# Designing a nanobody against a bacterial CPCC family cysteine-rich protein

The target is a CPCC family cysteine-rich protein from bacteria, possibly just one domain of it.

Target sequence: MGSGRRRRRGRRVSCPCCRHRTLAKRGDYVICPVCFWEDDGSDDLDRVGGPNGDLTLAQARRNYAALGACEEEFRHAVREPHPAERRGTWTRLDQ

Starting nanobody, numbered sequentially along the chain: EVQLVESGGGLVQPGGSLRLSCAASDYTSSIYAMGWYRQAPGKGREFVAAINRRGSTSYADSVKGRFTISRDNSKNTVYLQMNSLRAEDTAVYYCAAHGLSPDKLKYWGQGTQVTVSS

Predicted complex (target, then binder):
Amino acid sequence: MGSGRRRRRGRRVSCPCCRHRTLAKRGDYVICPVCFWEDDGSDDLDRVGGPNGDLTLAQARRNYAALGACEEEFRHAVREPHPAERRGTWTRLDQ
Amino acid sequence: EVQLVESGGGLVQPGGSLRLSCAASDYTSSIYAMGWYRQAPGKGREFVAAINRRGSTSYADSVKGRFTISRDNSKNTVYLQMNSLRAEDTAVYYCAAHGLSPDKLKYWGQGTQVTVSS
Repeated sequence: MGSGRRRRRGRRVSCPCCRHRTLAKRGDYVICPVCFWEDDGSDDLDRVGGPNGDLTLAQARRNYAALGACEEEFRHAVREPHPAERRGTWTRLDQ
Repeated sequence: EVQLVESGGGLVQPGGSLRLSCAASDYTSSIYAMGWYRQAPGKGREFVAAINRRGSTSYADSVKGRFTISRDNSKNTVYLQMNSLRAEDTAVYYCAAHGLSPDKLKYWGQGTQVTVSS
């Protein structure tokens, strides 16, 4: 019965920046709607020169924790994660 | 609605050059960046280069020093100058535009074939 009150989606995987389940799969160059990180499939914390330019994943994670987006420029373009996208129930400890 | 039209693909010998163009129908609306991606047969799509509306550029390591992305704001057009082409550059090249709204994150062109003859 719950199908009428929630979206039907395929399985979602975690964005490496915000860690919410916003991506259909890794490495498709999808821009995460919650943090605006573009996922090229890399989990390397210090990599530069991809679609996110000089922004490293390490810095993007710090920016998300502090600002709610991977960079200041995107603060007003992102959205909060939907309940189905949240990783777990430990919101403050998981952030 | 943003529409992207690529041109400039073709067949070229190794060491040769090509210039790709991508014209956007509405560049100034909600777009913060445009870029190029490519996909070779049997492989995943790969980032090549991007330029944002402030002129900042980014390149994949595999193309640095050989490819140059540029923008002509008067024509809502981005270009990819590809020099010193290699067989591994053979792919369909896609233009993409990156939105500023979570409802309009990315637009893709139809692609243009680049074939390096060896």

All structures and binding changes here are computed rather than measured, reflecting how a structure prediction model rates each variant's interface.

## 1. G99N and S101K

The first step makes two changes in the nanobody's CDR3 loop, G99N and S101K, and the predicted effect is strongly negative. Both original residues only graze the target's F36, yet the model cannot place the variant with confidence. The larger side chains may disturb the loop's shape, but the contacts do not explain it. The starting design remains the parent, the best design so far and the basis for the next step.

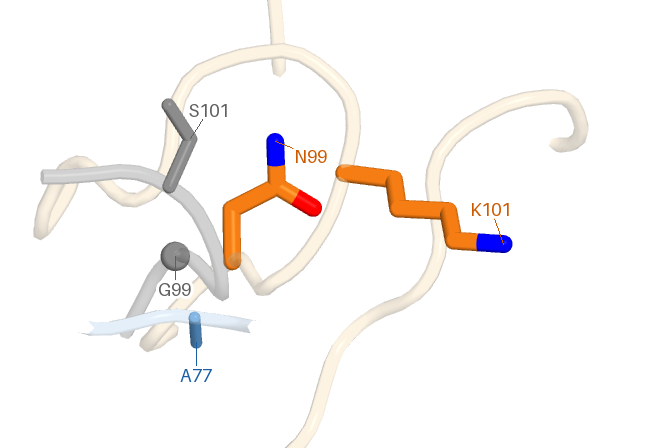
G99N and S101K near target A77, with old side chains in gray, new ones in orange and target residues in blue. These views use one predicted model apiece and draw its polar contacts as dashes; the description keeps to bonds found in a majority of the models.

## 2. R54S and K106L

With R54S in CDR2 and K106L in CDR3, the nanobody is predicted to bind far worse. R54 hardly reaches the target's E73, but K106 forms a salt bridge with target E38 and a hydrogen bond to the backbone of target Y29. Leucine's side chain can do neither, making it the likelier reason that no reliable complex emerges. The parent stays.

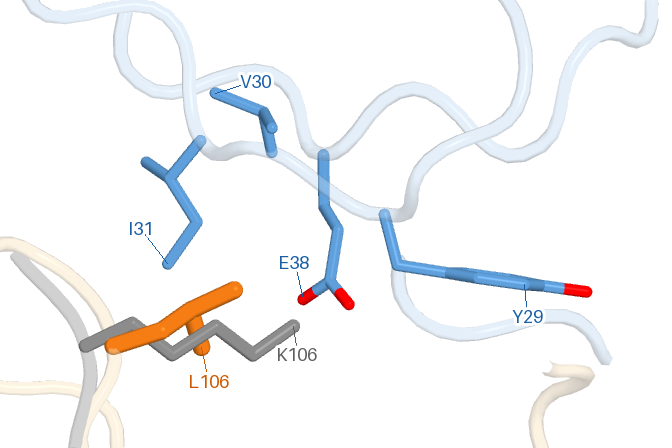
K106L overlaid on the parent's pose, with target Y29, V30, I31 and E38.

## 3. S58V and P102Y

Pairing S58V with P102Y brings a large predicted loss. In the parent, S58 of CDR2 hydrogen-bonds to the backbone of target G50, and P102 of CDR3 rests against target A77 and R79. Valine has no hydroxyl, and tyrosine trades proline's backbone rigidity for bulk. Either could leave the binding mode as uncertain as it is here, and both are dropped.

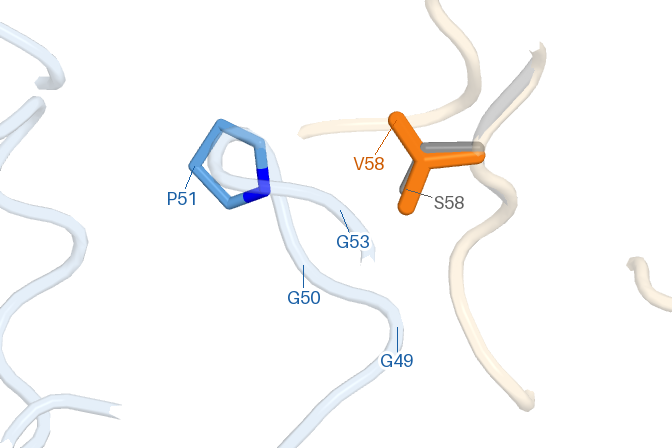
S58V overlaid on the parent's pose, beside target G49, G50, P51 and G53.

## 4. G99H and L100A

After G99H and L100A in CDR3, predicted binding is essentially unchanged. H99 finds no steady partner, and A100 touches target A77 where the leucine touched F74. The nanobody's Y32, in CDR1, also picks up A77, while its P102 loses target R79. A large side chain at 100 appears dispensable, but with no gain the parent is kept.

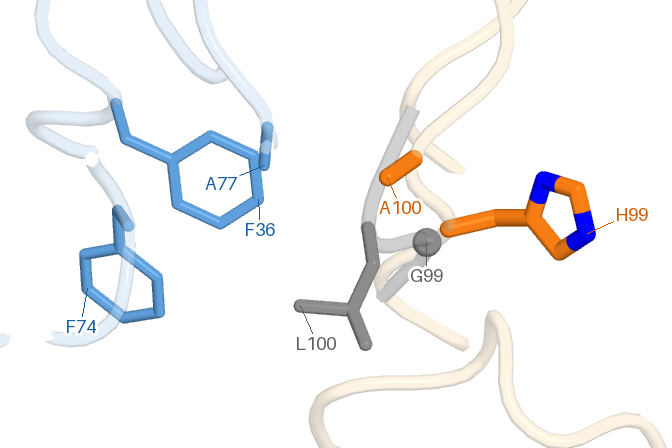
L100A and G99H with target F36, F74 and A77.

## 5. Y59Q and L105V

Predicted binding is sharply reduced by Y59Q in CDR2 together with L105V in CDR3. Y59 only skims the target's G49, whereas L105 sits on a hydrophobic patch formed by target I31, P33 and F36. The shorter valine may fail to span that patch, though Y59Q could contribute too. The variant has no dependable docked position and is set aside.

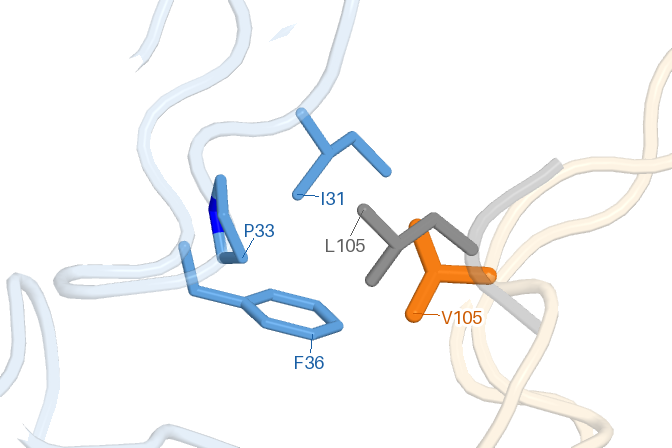
L105V at target I31, P33 and F36.

## 6. Y32R and L105H

The variant carrying Y32R and L105H is predicted to bind much worse. The parent's Y32 lies against the target's aromatic F36 and F74, and L105 covers the adjoining patch. Putting charged and polar groups on this greasy surface probably explains why the model settles on no clear arrangement. Neither change is kept.

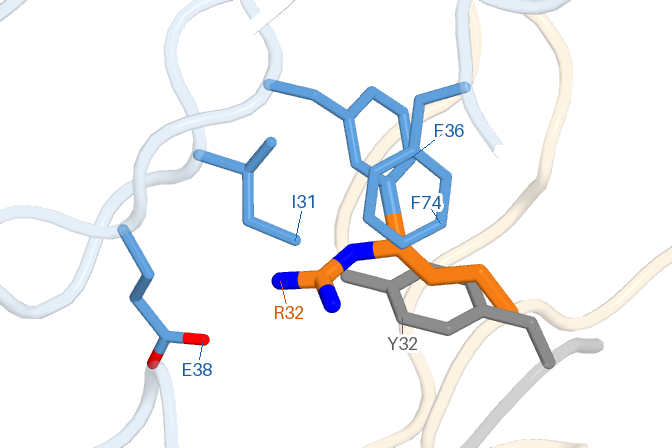
Y32R with target I31, F36, E38 and F74.

## 7. H98Y and S101I

H98Y and S101I, both in CDR3, give a predicted loss. Y98 keeps the histidine's contact with target I31 and reaches target E38, forming a hydrogen bond, while I101 has no lasting partner. The nanobody's L100 gains target F36 and its P102 loses R79. These contacts do not account for the loss, a reminder that an extra hydrogen bond guarantees nothing. The parent stands.

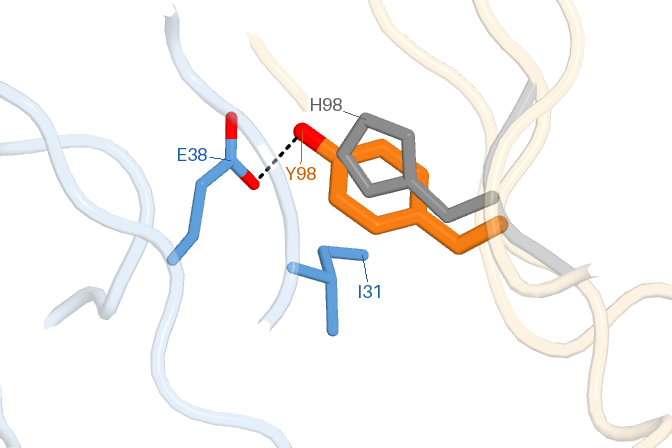
H98Y beside target I31 and E38.

## 8. S58F and S101Y

Two serines become aromatic in S58F and S101Y, and the predicted effect is about neutral. F58 gives up the hydrogen bond to target G50 and leans on G53 instead, while Y101 makes no consistent contact. The nanobody's L100 and P102 lose target F74 and R79, respectively. The serine's hydrogen bond seems replaceable, perhaps because the ring offers some packing in return. The parent is unchanged.

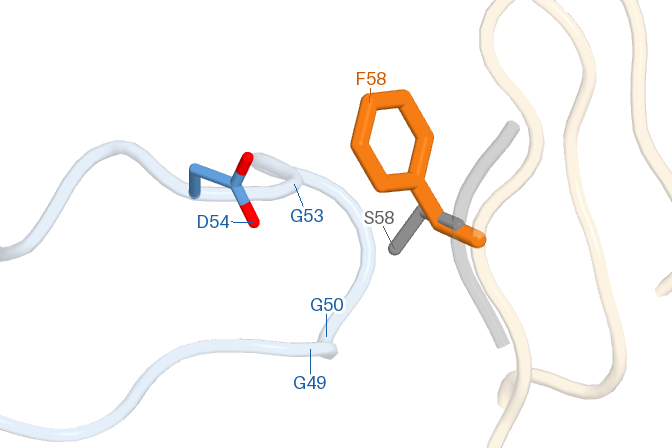
S58F with target G49, G50, G53 and D54.

## 9. R54S and S101G

With R54S and S101G, the nanobody is predicted to bind better. The old residues only brushed target E73 and F36, respectively, and neither replacement holds a steady contact. The nanobody's L100 now meets F36, while its P102 loses target R79.

The same shifts accompanied a predicted loss in step 7, so they cannot explain the gain alone. Glycine may let CDR3 settle more comfortably, but the two changes cannot be separated. This variant becomes the parent, and its tolerance of R54S points to K106L as the problem in step 2.

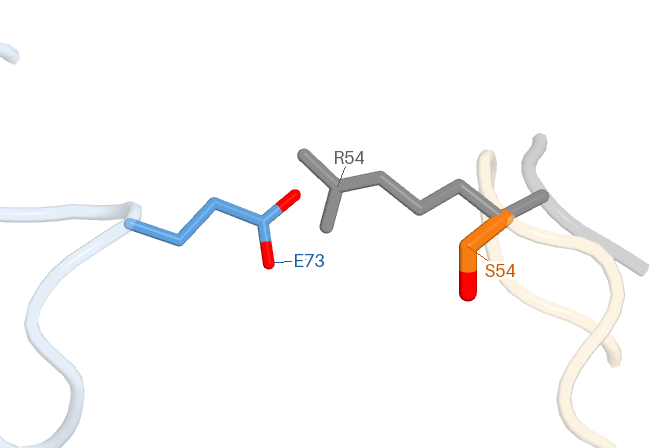
R54S near target E73.

## 10. S58G and L105F

On the new parent, S58G plus L105F has a strongly negative predicted effect. Glycine removes the hydroxyl that bonds to target G50, and phenylalanine puts a rigid ring where leucine fits against target I31, P33 and F36. The model cannot dock the variant convincingly. Hydrophobicity alone may not be enough at 105, although S58G could also be responsible. Both are discarded.

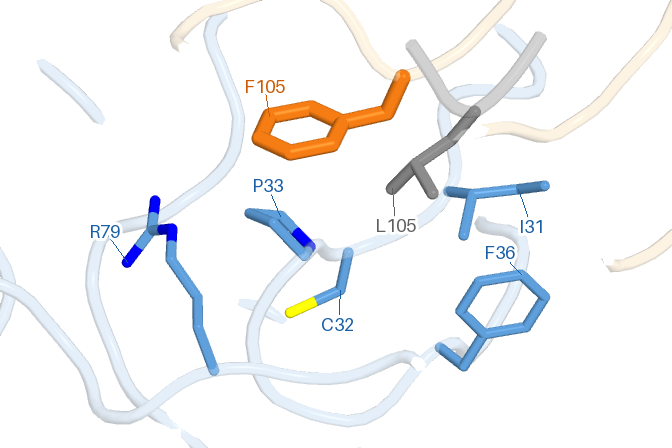
L105F with target I31, C32, P33, F36 and R79.

## 11. L100Q and K106L

A large predicted loss follows L100Q and K106L. The parent's L100 lies against target F36 and F74, and K106 ties down target E38 and the Y29 backbone. As in step 2, a variant with leucine at 106 has no reliable placement. The missing charge is a plausible common cause, leaving the glutamine's effect unknown. The parent is retained.

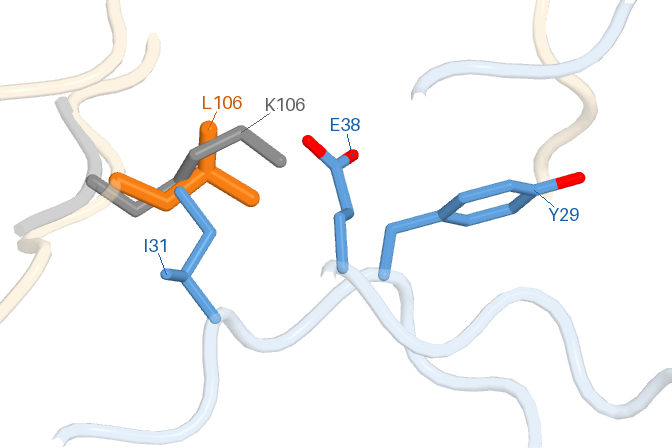
K106L superimposed on the parent's pose, with target Y29, I31 and E38.

## 12. L100P and L105F

Replacing two CDR3 leucines, through L100P and L105F, greatly reduces predicted binding. Between them the leucines cover target I31, P33, F36 and F74, and the variant's position on the target is unresolved. Proline may bend the loop unfavorably, while L105F recurs from step 10, adding to the suspicion that the ring fits poorly. Neither goes forward.

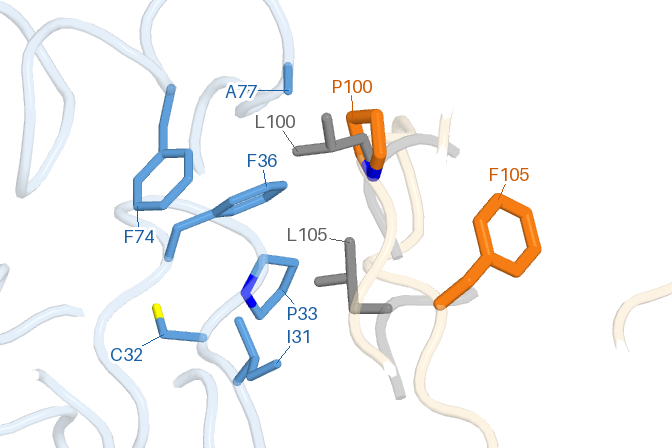
L105F and L100P overlaid on the parent's pose, with target I31, C32, P33, F36, F74 and A77.

## 13. H98R and L100G

H98R and L100G together improve predicted binding. The parent's H98 touches target I31 and F74. R98 lies along I31 and F36, hydrogen-bonds to the backbones of target F36 and P51, and forms a salt bridge with target E38. G100 gives up the leucine's contacts, but the nanobody's Y32 gains target A77 and its S58 adds a hydrogen bond to the backbone of target G49.

Arginine suits this spot chemically: its long stem can cover hydrophobic residues while its charged tip reaches an acid and backbone carbonyls. Glycine may make room for it, so the credit belongs to the pair. This is the new parent.

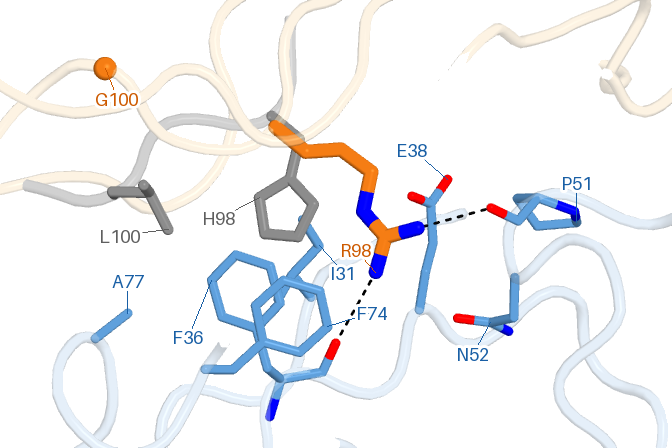
H98R and L100G with target I31, F36, E38, P51, N52, F74 and A77.

## 14. Y32L and R98S

The predicted effect of Y32L with R98S is strongly negative. Y32 spans target F36, E73, F74 and A77, of which leucine keeps only F36. S98 just grazes F36, losing the arginine's salt bridge and hydrogen bonds. The nanobody shifts on the target, and its R53 and S58 lose their links to target E73 and G49. The longer original side chains likely help hold it in place, and the parent keeps both.

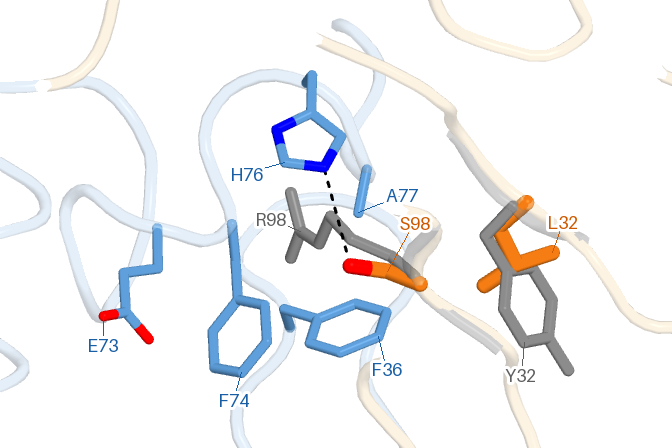
R98S and Y32L with target F36, E73, F74, H76 and A77, the old nanobody laid onto the new pose.

## 15. G99Y and K106N

With G99Y and K106N, the design is predicted to bind worse. Y99, like the glycine, only skims target F36. N106 still touches target I31 but loses the salt bridge to E38 and the hydrogen bond to Y29. A short, neutral side chain appears unable to do lysine's job, even with R98 present. The parent stays.

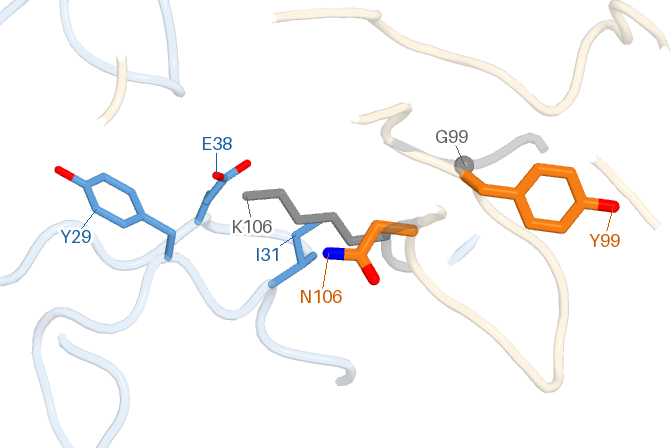
K106N and G99Y with target Y29, I31 and E38.

## 16. Y32N and G99N

Y32N and G99N produce a predicted loss. N32 hydrogen-bonds to target E73 and still touches F74, but no longer covers F36 or A77. N99 remains at the fringe of F36, and the nanobody's R98 loses its bond to that residue's backbone. The new polar contact seems poor compensation for the tyrosine's broad surface, and the pair is dropped.

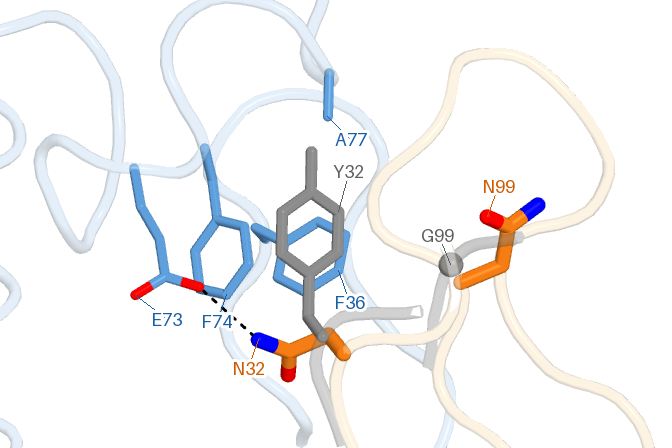
Y32N and G99N with target F36, E73, F74 and A77.

## 17. Y32H and S58G

Predicted binding falls steeply with Y32H and S58G. H32 keeps target F36, F74 and A77 but misses E73. G58 merely brushes target G50 and G53, without the serine's hydrogen bonds to G49 and G50. The nanobody also loses the salt bridge from R53 to E73 and the contact of L105 with F36. Unlike phenylalanine in step 8, glycine offers no packing in exchange for the hydroxyl, which may be part of the cost. The parent is kept.

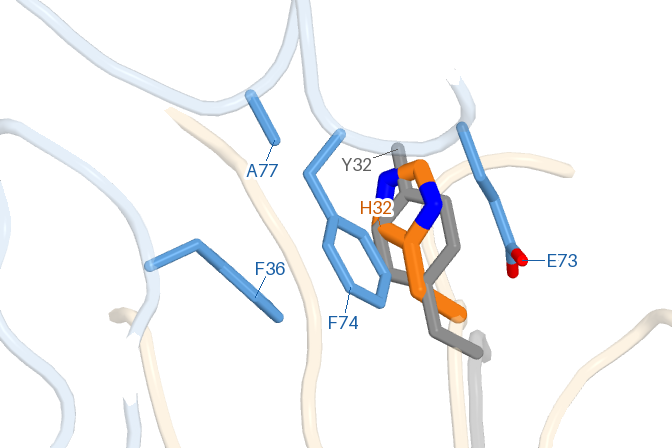
Y32H with target F36, E73, F74 and A77.

## 18. Y32F and K106I

The combination of Y32F and K106I is predicted to bind far worse, and the model finds no trustworthy complex. Phenylalanine preserves the ring that faces target F36 and F74, removing only a hydroxyl. Isoleucine removes the charge that pairs with target E38. Earlier results at 106 make it the stronger suspect, though Y32F is not tested alone. Neither is adopted.

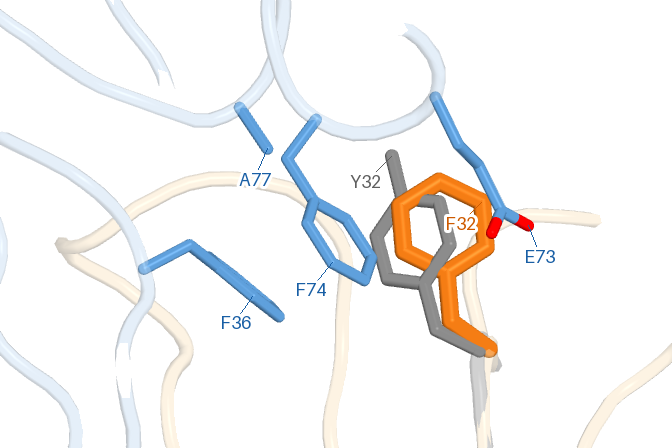
Y32F overlaid on the parent's pose, with target F36, E73, F74 and A77.

## 19. R98Y and K106F

R98Y and K106F lead to a large predicted loss. Both original residues form salt bridges with target E38 and hydrogen bonds to the target's backbone. The aromatic replacements leave that acid without its positive partners, a likely reason the variant has no well-defined binding mode. The parent stands.

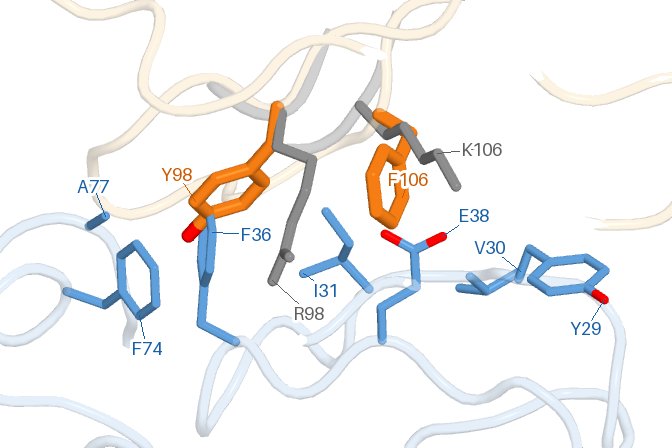
R98Y and K106F superimposed on the parent's pose, with target Y29, V30, I31, F36, E38, F74 and A77.

## What this target wants

The best design comes from step 13. It carries R54S, H98R, L100G and S101G, has a confidently modelled interface, and is predicted to bind far better than the start.

Final nanobody: EVQLVESGGGLVQPGGSLRLSCAASDYTSSIYAMGWYRQAPGKGREFVAAINRSGSTSYADSVKGRFTISRDNSKNTVYLQMNSLRAEDTAVYYCAARGGGPDKLKYWGQGTQVTVSS

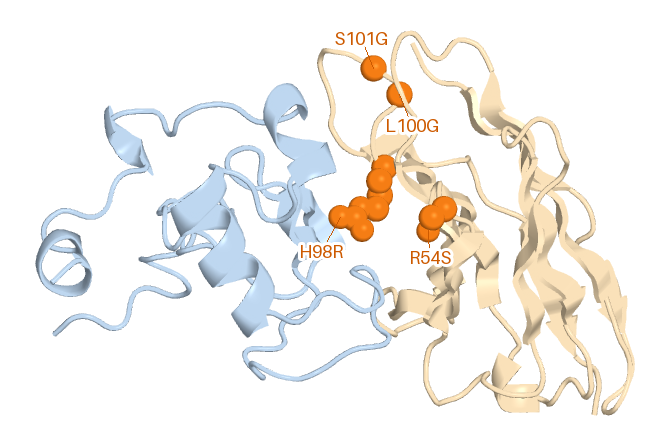
The final complex, with the target in pale blue, the nanobody in pale orange and the changed side chains as orange spheres.

The predictions favor long, positively charged side chains at nanobody positions 98 and 106, where arginine and lysine pair with target E38 and bond to nearby backbone. On the target's hydrophobic face, they favor the nanobody's L105 against I31, P33 and F36, and its Y32 across F36, F74 and A77. Every variant that replaces Y32, L105 or K106 is predicted to bind worse, though each also carries a second change.

Around that core, the nanobody's S58 bonds to the backbone of target G49 and G50, and its R53 pairs with target E73. Framework residues Y37 and F47, never varied here, both contact target Y29, with Y37 also bonding to E38 and F47 resting on G50 and P51.

At nanobody positions 99 to 101, the best design has only glycines, and no variant with added bulk there brings a predicted gain. The predictions favor keeping that stretch small, and avoiding neutral residues at 106, glycine at 58, and changes to the size or polarity of the side chains at 32 and 105.